The target is the transcriptional regulator MraZ from Adlercreutzia.

Target sequence: MEAAAELPRTEVDLNGEFRLKVDGKGRVTLPAKFRKVLSSDLTVTRDPFDECIYAFEAPGFNQWVESVMSGAFPERKANDRKQDAYHRALKGRARDVEVDSAGRIMLSADMREACGIDKDVVVVGNGSRFEIWDAQRYEDELASVDLSLLFT

Starting minibinder sequence: SLLLRVSSLSSNPSSSEEIEEQEEVEEALAHQAREIILLFYSNDDNPSVSDADKARYYANWKEAKQVLKIIEARKIARQQ

Structure prediction before any mutation:
């Protein structure tokens, strides 16, 4: 593993912000920039904190689940029934989606309702995942962040 | 409540020991807030949970988000 410690090329690093619409069947056309580097098989789930949809390839999803669990439970315990229940909820609410031949993914009605998504969305890359936000919620979230604190 | 606990933390601790103690409290509060967020996430569409419990989980979820934002703001301020 010396000089050839090459990471799999499936580890993506997504960025960019795209304002898009959900069609009448609940589909969103992915930006070409994302489609060029992503598998056609994605895992989607809603984020417990920000009420938006996260989309991952499988390695990124598994890493995200562990980060959420570690954030809540600093000492992970095997066979802890409560920790098992939360881990099950994170894994069990995720859905496998396929990018169709036109570059679209289906967002279930339940997931759109949970995230407040109507017709206008923002799709934003965030490293190993992209996120789908209701456009108004995205603007509200950006407005609530005082970015000046990051540059001082 | 967690919000009262985090809001009562000093902004100007007087010693390095006090700073470390407050950071430990902040980390514990952050973990508790994240667990509350997971509780809401696990139960917000569960038909076996009463409407009263769902409303309580939602209220606690809103408060937990505020706690995490306060903790992050305090961390950023200490770096200034």
């Amino acid at each position: 593993m010396e000089a050839a410690a090459e990471l799999p090329r499936t580890e993506v690093d997504l960025n960019g912000e795209f304002r898009l619409k959900v069609d009448g069947k609940g589909r969103v056309t992915l930006p070409a920039k994302f489609r060029k580097v992503l598998s056609s098989d994605l895992t989607v789930t809603r984020d417990p904190f920000d009420e938006c949809i996260y989309a991952f390839e499988a390695p990124g999803f598994n890493q995200w689940v562990e980060s959420v669990m570690s954030g809540a439970f600093p000492e992970r315990k095997a066979n802890d029934r409560k920790q098992d229940a939360y881990h099950r909820a994170l894994k069990g609410r995720a859905r496998d989606v396929e990018v169709d031949s036109a570059g679209r993914i289906m967002l279930s009605a339940d997931m759109r309702e949970a995230c407040g998504i109507d017709k206008d969305v923002v799709v934003v890359g965030n490293g190993s995942r992209f996120e789908i936000w209701d456009a108004q919620r995205y603007e509200d979230e950006l407005a609530s962040v005082d970015l000046s604190l990051l540059f001082t | 409540s967690l919000l009262l606990r985090v809001s009562s933390l000093s902004s100007n601790p007087s010693s390095s020991e006090e700073i470390e103690e407050q950071e430990e409290v902040e980390e514990a509060l952050a973990h508790q807030a994240r667990e509350i967020i997971l509780l809401f996430y696990s139960n917000d569409d569960n038909p076996s949970v009463s409407d009263a419990d769902k409303a309580r989980y939602y209220a606690n979820w809103k408060e937990a988000k505020q706690v995490l934002k306060i903790i992050e703001a305090r961390k950023i301020a200490r770096q200034q």

All structures and binding outcomes described here come from computation, not from measurement.

## Trial 1: E35A

E35A, in helix 2 of the binder, ranks lower than the starting design and is not kept. Glu35 lies against the target's Phe73 and Tyr86 and forms a salt bridge with its Lys82. The alanine variant cannot be placed reliably on the target, possibly because a methyl group offers neither the reach nor the polar end of glutamate.

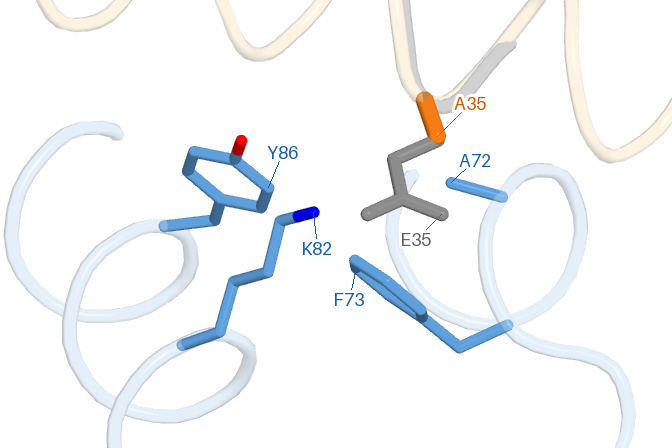
E35A beside target Ala72, Phe73, Lys82 and Tyr86, with the old side chain in gray, the new one in orange and target residues in blue. Each close-up shows one of several predicted models, with close polar atoms joined by dashes; only those that persist from model to model count as bonds in the text.

## Trial 2: E35Q

With E35Q, the binder is predicted to bind better than the starting design. Gln35 gives up the contacts with target Lys82 and Tyr86 but stays against Phe73, and it now touches Ala72 and hydrogen bonds to its backbone. Binder Arg34 and Tyr41 also gain hydrogen bonds, to the backbones of target Gly71 and Arg46 respectively. An amide can donate a hydrogen bond where a carboxylate cannot, which may suit this stretch of backbone. E35Q is carried forward.

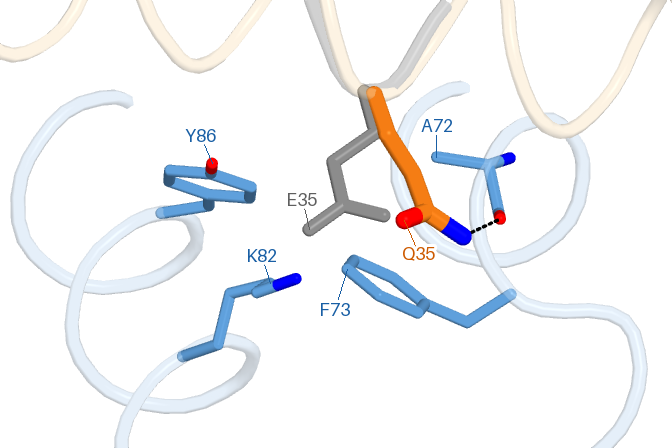
E35Q with target Ala72, Phe73, Lys82 and Tyr86.

## Trial 3: W61L

The modelled interaction gets much weaker with W61L, in helix 3. In the best design so far, Trp61 hydrogen bonds to the backbone of target Pro48 and rests against Glu51 in the same loop. The leucine variant has no dependable binding geometry. Leucine lacks both the indole NH and the broad ring, and either loss could be responsible. Trp61 stays.

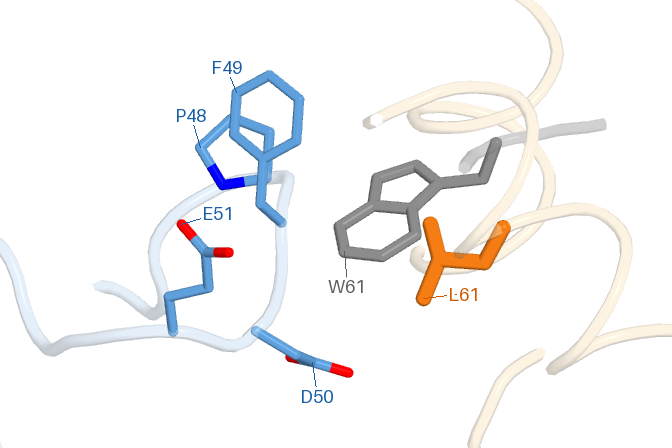
W61L and the target loop of Pro48, Phe49, Asp50 and Glu51.

## Trial 4: R34L

R34L, in helix 2, is predicted to destabilize the complex greatly and is discarded. Arg34 lies along target Phe49, Gly71 and Ala72 and hydrogen bonds to the Gly71 backbone. With leucine, the binder's placement becomes uncertain. This suggests that hydrophobic bulk alone cannot replace a long side chain ending in hydrogen bond donors.

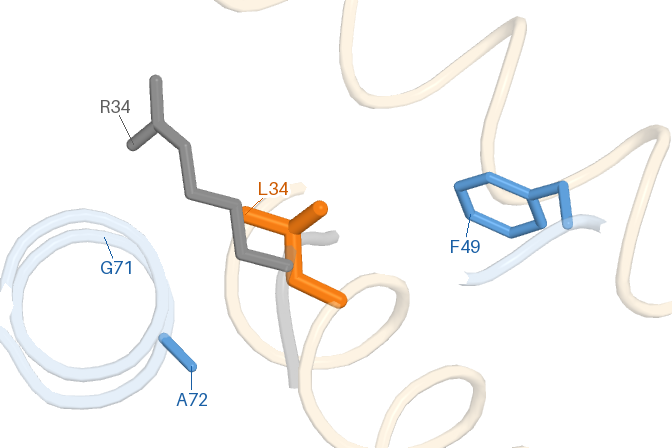
R34L next to target Phe49, Gly71 and Ala72.

## Trial 5: L68A

The helix 3 mutation L68A ranks far lower than the best design so far. Leu68 touches the ring of target Phe49, and shortening it leaves no trustworthy model of the complex. Alanine may uncover that ring or loosen the packing of the binder's own helices; the contacts do not settle which. Leu68 is retained.

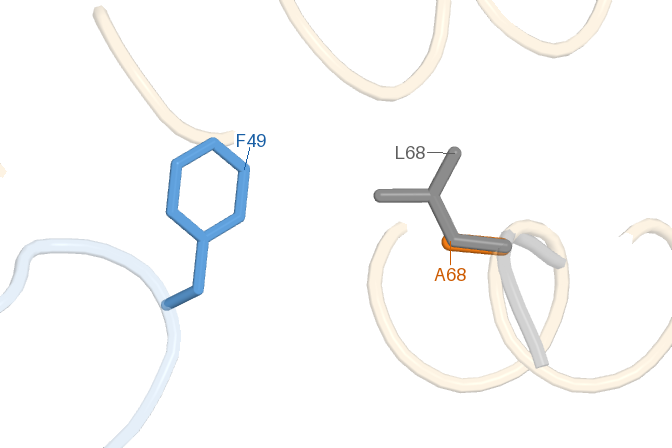
L68A near target Phe49, with the variant superimposed on the earlier design's pose.

## Trial 6: I37M and Y41F

Together, I37M and Y41F in helix 2 make the modelled interaction much stronger, and both are carried forward. Met37 keeps isoleucine's contact with target Phe49 but not the one with Pro48. Phe41 loses the tyrosine's hydrogen bond to the backbone of target Arg46. It still sits among Arg46, Pro48, Ala89, Leu90 and Arg93, and its own backbone still bonds to Arg93.

Elsewhere, binder Leu38 meets target Phe49 while binder Leu68 leaves it. New hydrogen bonds join the backbone of binder Gln35 to target Tyr86, and binder Tyr58 to target Glu51. A flexible methionine and a ring with no hydroxyl to bury may let the helices settle more favorably, but neither mutation can be credited separately.

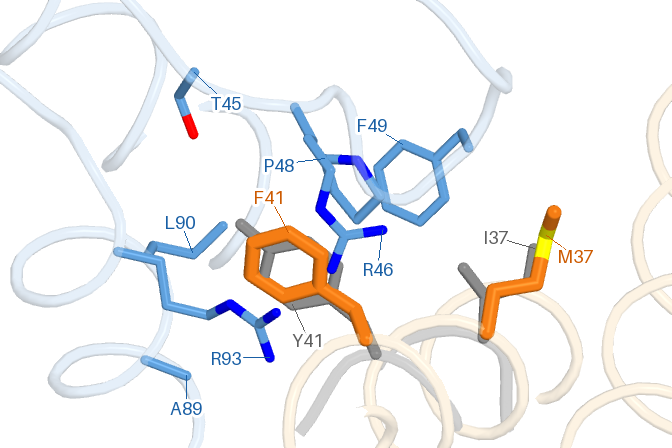
I37M and Y41F among target Thr45, Arg46, Pro48, Phe49, Ala89, Leu90 and Arg93.

## Trial 7: K65L and A73I

A variant carrying K65L and A73I, both in helix 3, is predicted to bind much worse than the best design so far. Lys65 forms salt bridges with target Asp50 and Glu141 and a hydrogen bond to the Phe49 backbone, while binder Ala73 fits against target Ser148 and Leu149. No reliable arrangement emerges for the variant. Losing the charge is a plausible cause, although this trial cannot separate it from crowding by isoleucine. Neither mutation is kept.

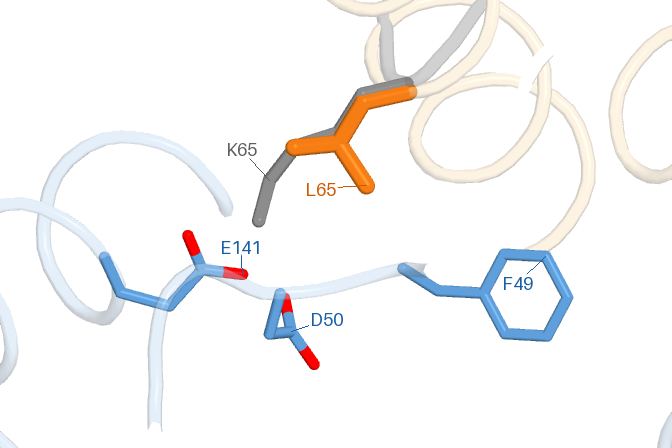
K65L with target Phe49, Asp50 and Glu141, the variant overlaid on the earlier design's pose.

## Trial 8: Q35L

Q35L weakens the modelled interaction, so Gln35 remains. Leucine keeps the contacts with target Ala72 and Phe73 and leans on Tyr86, but the hydrogen bonds from this position to Ala72 and Tyr86 disappear. Binder His31 gains a bond to the Ala72 backbone, yet both it and binder Arg34 lose their packing against target Gly71, and Arg34 loses its hydrogen bond there. Of the four residues compared at position 35, glutamine appears best suited, probably through its amide.

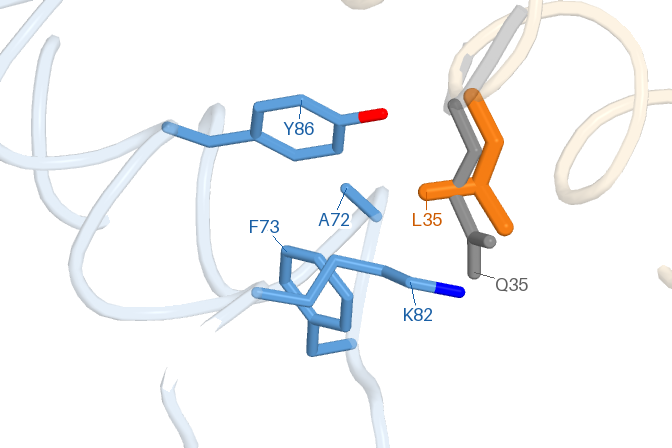
Q35L alongside target Ala72, Phe73, Lys82 and Tyr86.

## Trial 9: K65L

On its own, K65L ranks far lower than the best design so far and is set aside. Leucine cannot reproduce the lysine's salt bridges to target Asp50 and Glu141 or its bond to the Phe49 backbone, and the binding geometry is again unresolved. This mutation is enough to cause a large drop without A73I, which suggests that the acidic patch needs a positive partner.

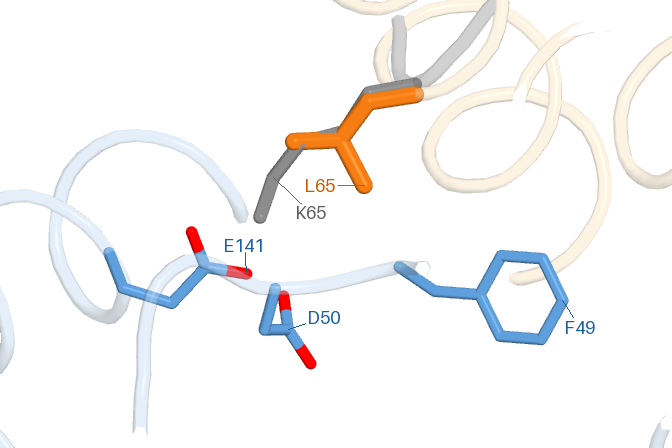
K65L, placed on the earlier design's pose, near target Phe49, Asp50 and Glu141.

## Trial 10: R74N

Predicted binding is essentially unchanged by R74N, late in helix 3. Arg74 only grazes target Thr152, and asparagine makes no consistent contact with the target. There seems to be little to lose at this edge of the interface. The mutation is not adopted.

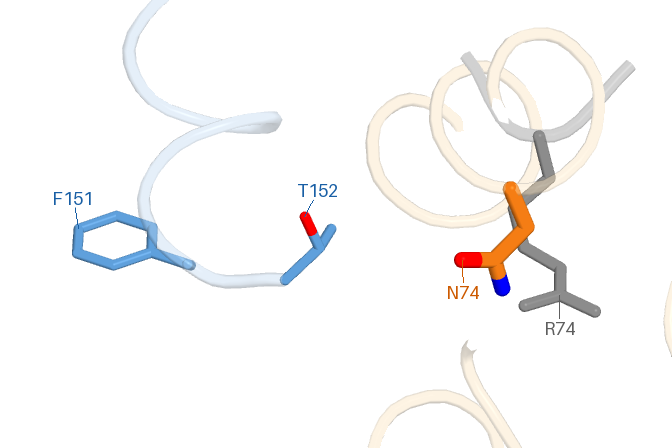
R74N near target Phe151 and Thr152.

## Trial 11: R34P and L38H

Combining R34P and L38H in helix 2 is predicted to destabilize the complex severely. The pair removes Arg34 from target Phe49, Gly71 and Ala72, and Leu38 from a hydrophobic surface formed by target Pro48, Phe49, Val68 and Tyr86. The variant cannot be positioned with any certainty. Proline tends to distort a helix, and histidine brings polar atoms into nonpolar surroundings, so either or both may contribute. Both are dropped.

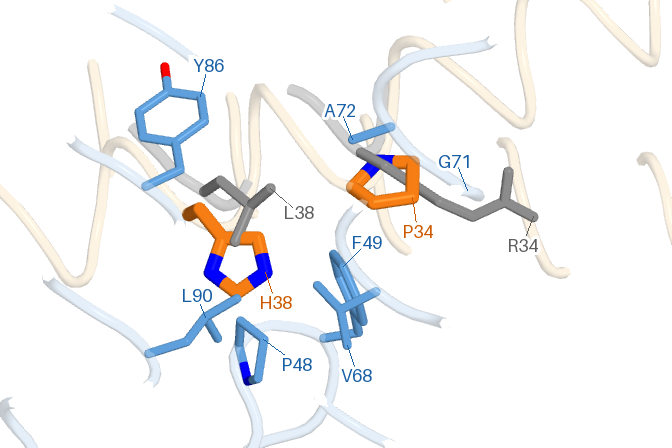
R34P and L38H, superimposed on the earlier design's pose, with target Pro48, Phe49, Val68, Gly71, Ala72, Tyr86 and Leu90.

## Trial 12: F41M

The binder is predicted to bind worse with F41M. Methionine preserves the contacts with target Pro48, Ala89, Leu90 and Arg93, including the backbone hydrogen bond, but no longer reaches Arg46. In the binder's adjacent loop, Asp44 and Asp45 lose their salt bridges to target Arg93, although Asp45 gains one to Arg46. The bond between binder Gln35 and target Tyr86 also goes. A rigid ring may fill this pocket better and help to position the loop. Phe41 stays.

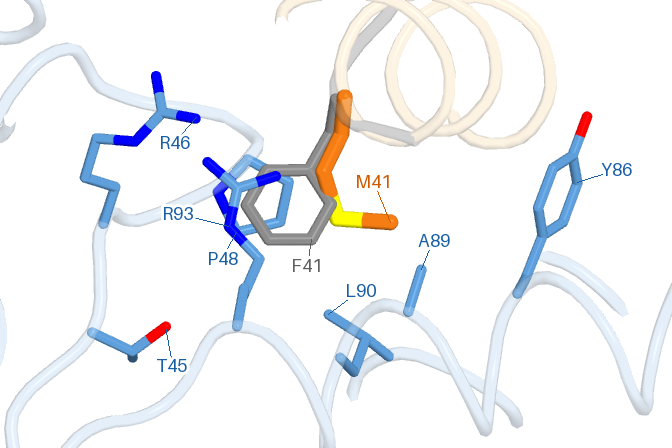
F41M surrounded by target Thr45, Arg46, Pro48, Tyr86, Ala89, Leu90 and Arg93.

## Trial 13: K65H and K69Y

With K65H and K69Y in helix 3, the modelled interaction gets far weaker. Both lysines pair with target Glu141; Lys65 also engages target Asp50 and the Phe49 backbone, and Lys69 hydrogen bonds to target Ser144. The variant yields no credible bound structure. A mostly neutral histidine and an uncharged tyrosine probably leave the acidic patch without partners, in line with K65L, but their separate effects are unknown. Both lysines are retained.

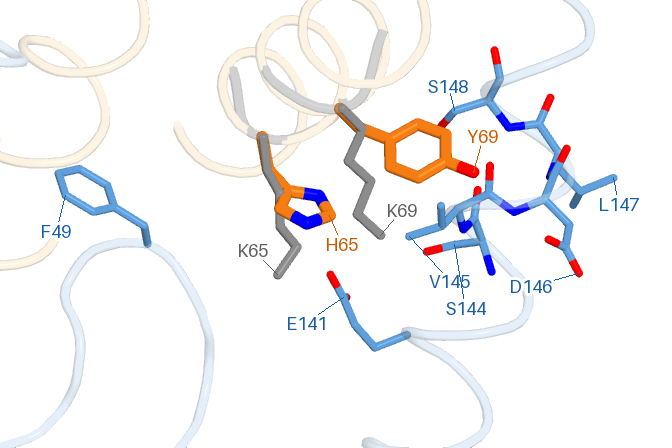
K65H and K69Y, overlaid on the earlier design's pose, with target Phe49, Glu141 and Ser144 through Ser148.

## Trial 14: A73M

A73M ranks about level with the best design so far and is not carried forward. Alanine contacts target Ser148 and Leu149, whereas methionine contacts Ser148 and Thr152. The position evidently has room for a longer, flexible side chain, but exchanging one neighbor for another brings no apparent advantage.

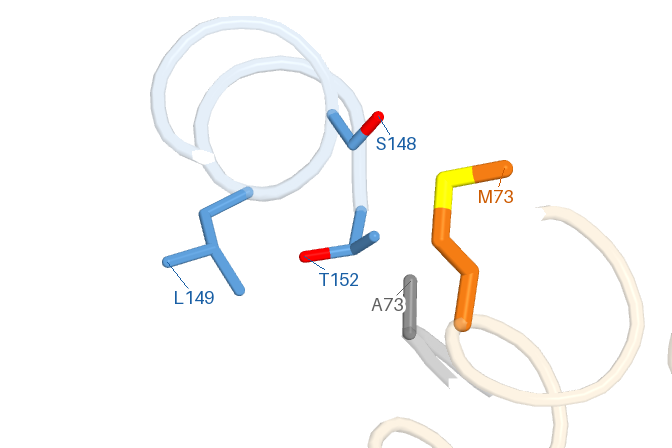
A73M beside target Ser148, Leu149 and Thr152.

## Trial 15: Y58F

Y58F, in helix 3, leaves the modelled interaction about as strong as before. Tyr58 rests against target Glu51 and hydrogen bonds to it, while phenylalanine, lacking the hydroxyl, only brushes it. That bond therefore seems to contribute little, perhaps because water can satisfy the carboxylate equally well. Tyr58 remains.

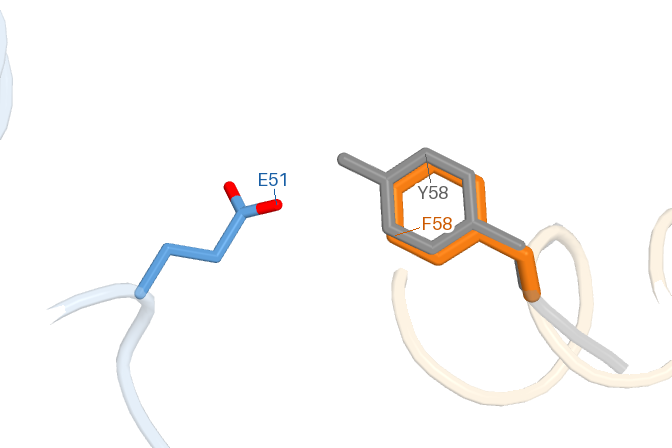
Y58F with target Glu51.

## Trial 16: L38V and N43Q

The helix 2 pair L38V and N43Q ranks lower than the best design so far, and neither is kept. Valine still touches target Phe49 and Tyr86 but loses leucine's contacts with Pro48 and Val68. Binder Asn43 has only a marginal contact with target Arg93, and glutamine has no persistent one. Binder Gln35 gains a hydrogen bond to target Lys82 and packing against Tyr86, while binder Tyr58 loses its packing against target Glu51. Valine's shorter reach is the likelier cause, though it is not tested alone.

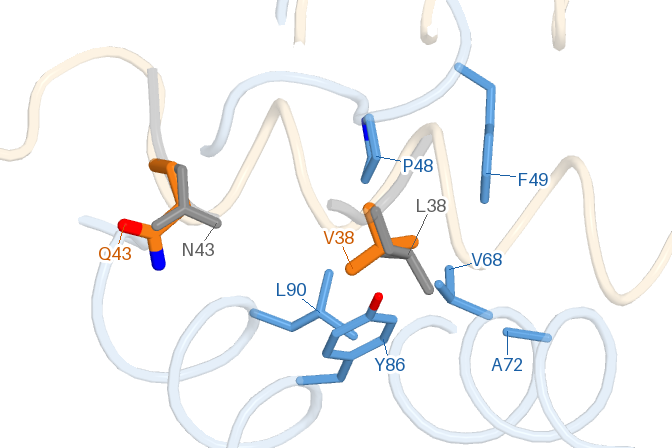
L38V and N43Q with target Pro48, Phe49, Val68, Ala72, Tyr86 and Leu90.

## Trial 17: R74T

R74T makes no appreciable difference to predicted binding, and Arg74 stays. Threonine gives up the arginine's glancing contact with target Thr152 and finds no stable replacement. Together with R74N, this suggests that position 74 matters little to the interface.

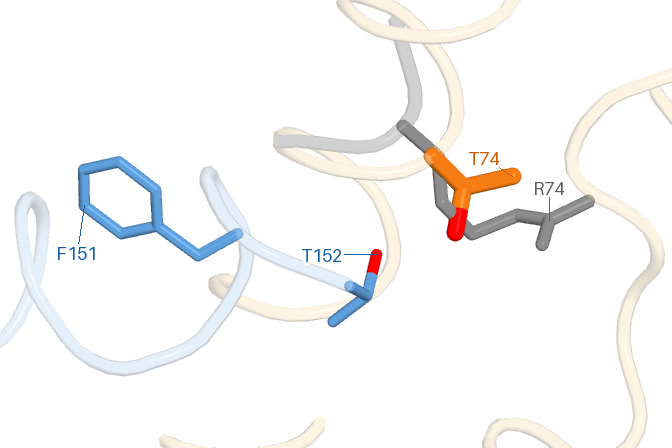
R74T near target Phe151 and Thr152.

## The final design

The best design overall is that of trial 6, carrying E35Q, I37M and Y41F. It ranks far higher than the starting design, and its interface is predicted with confidence.

Final sequence: SLLLRVSSLSSNPSSSEEIEEQEEVEEALAHQARQIMLLFFSNDDNPSVSDADKARYYANWKEAKQVLKIIEARKIARQQ

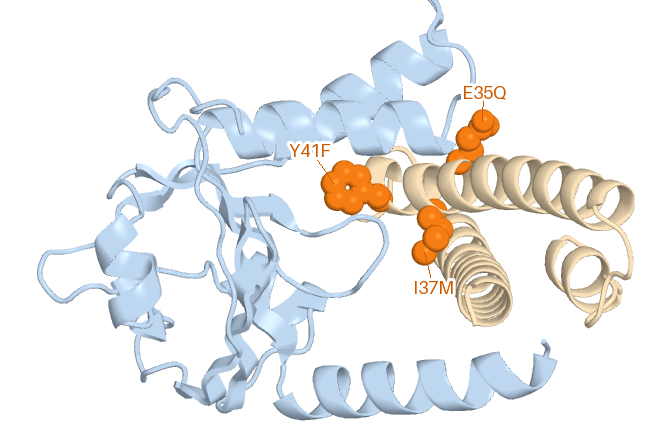
The whole final complex, with the target in pale blue, the binder in pale orange and the side chains that differ from the start as orange spheres.

## What the target wants from a binder

On binder helix 2, the predictions favor a hydrophobic center with polar flanks. Met37, Leu38 and Phe41 cover the target surface around Pro48, Phe49, Tyr86 and Leu90, with the gain from Met37 and Phe41 seen only as a pair. On one side, binder Arg34 and Gln35 donate hydrogen bonds to the target backbone at Gly71 and Ala72. On the other, binder Asp44 and Asp45, which are not varied, pair with target arginines.

On helix 3, the predictions favor tryptophan at 61, against the target's Pro48 loop, and lysine at 65, facing its Asp50 and Glu141, with possible support from binder Lys69. Leucine is preferred to alanine at 68, although its target contact is absent from the final model. Binder positions 58, 73 and 74 tolerate the single mutations tried, without benefit.

The models argue against shortening side chains that pack at the interface, replacing the rings at 41 and 61 with nonaromatic groups, and putting leucine in place of the hydrogen bond donors at 34, 35 and 65.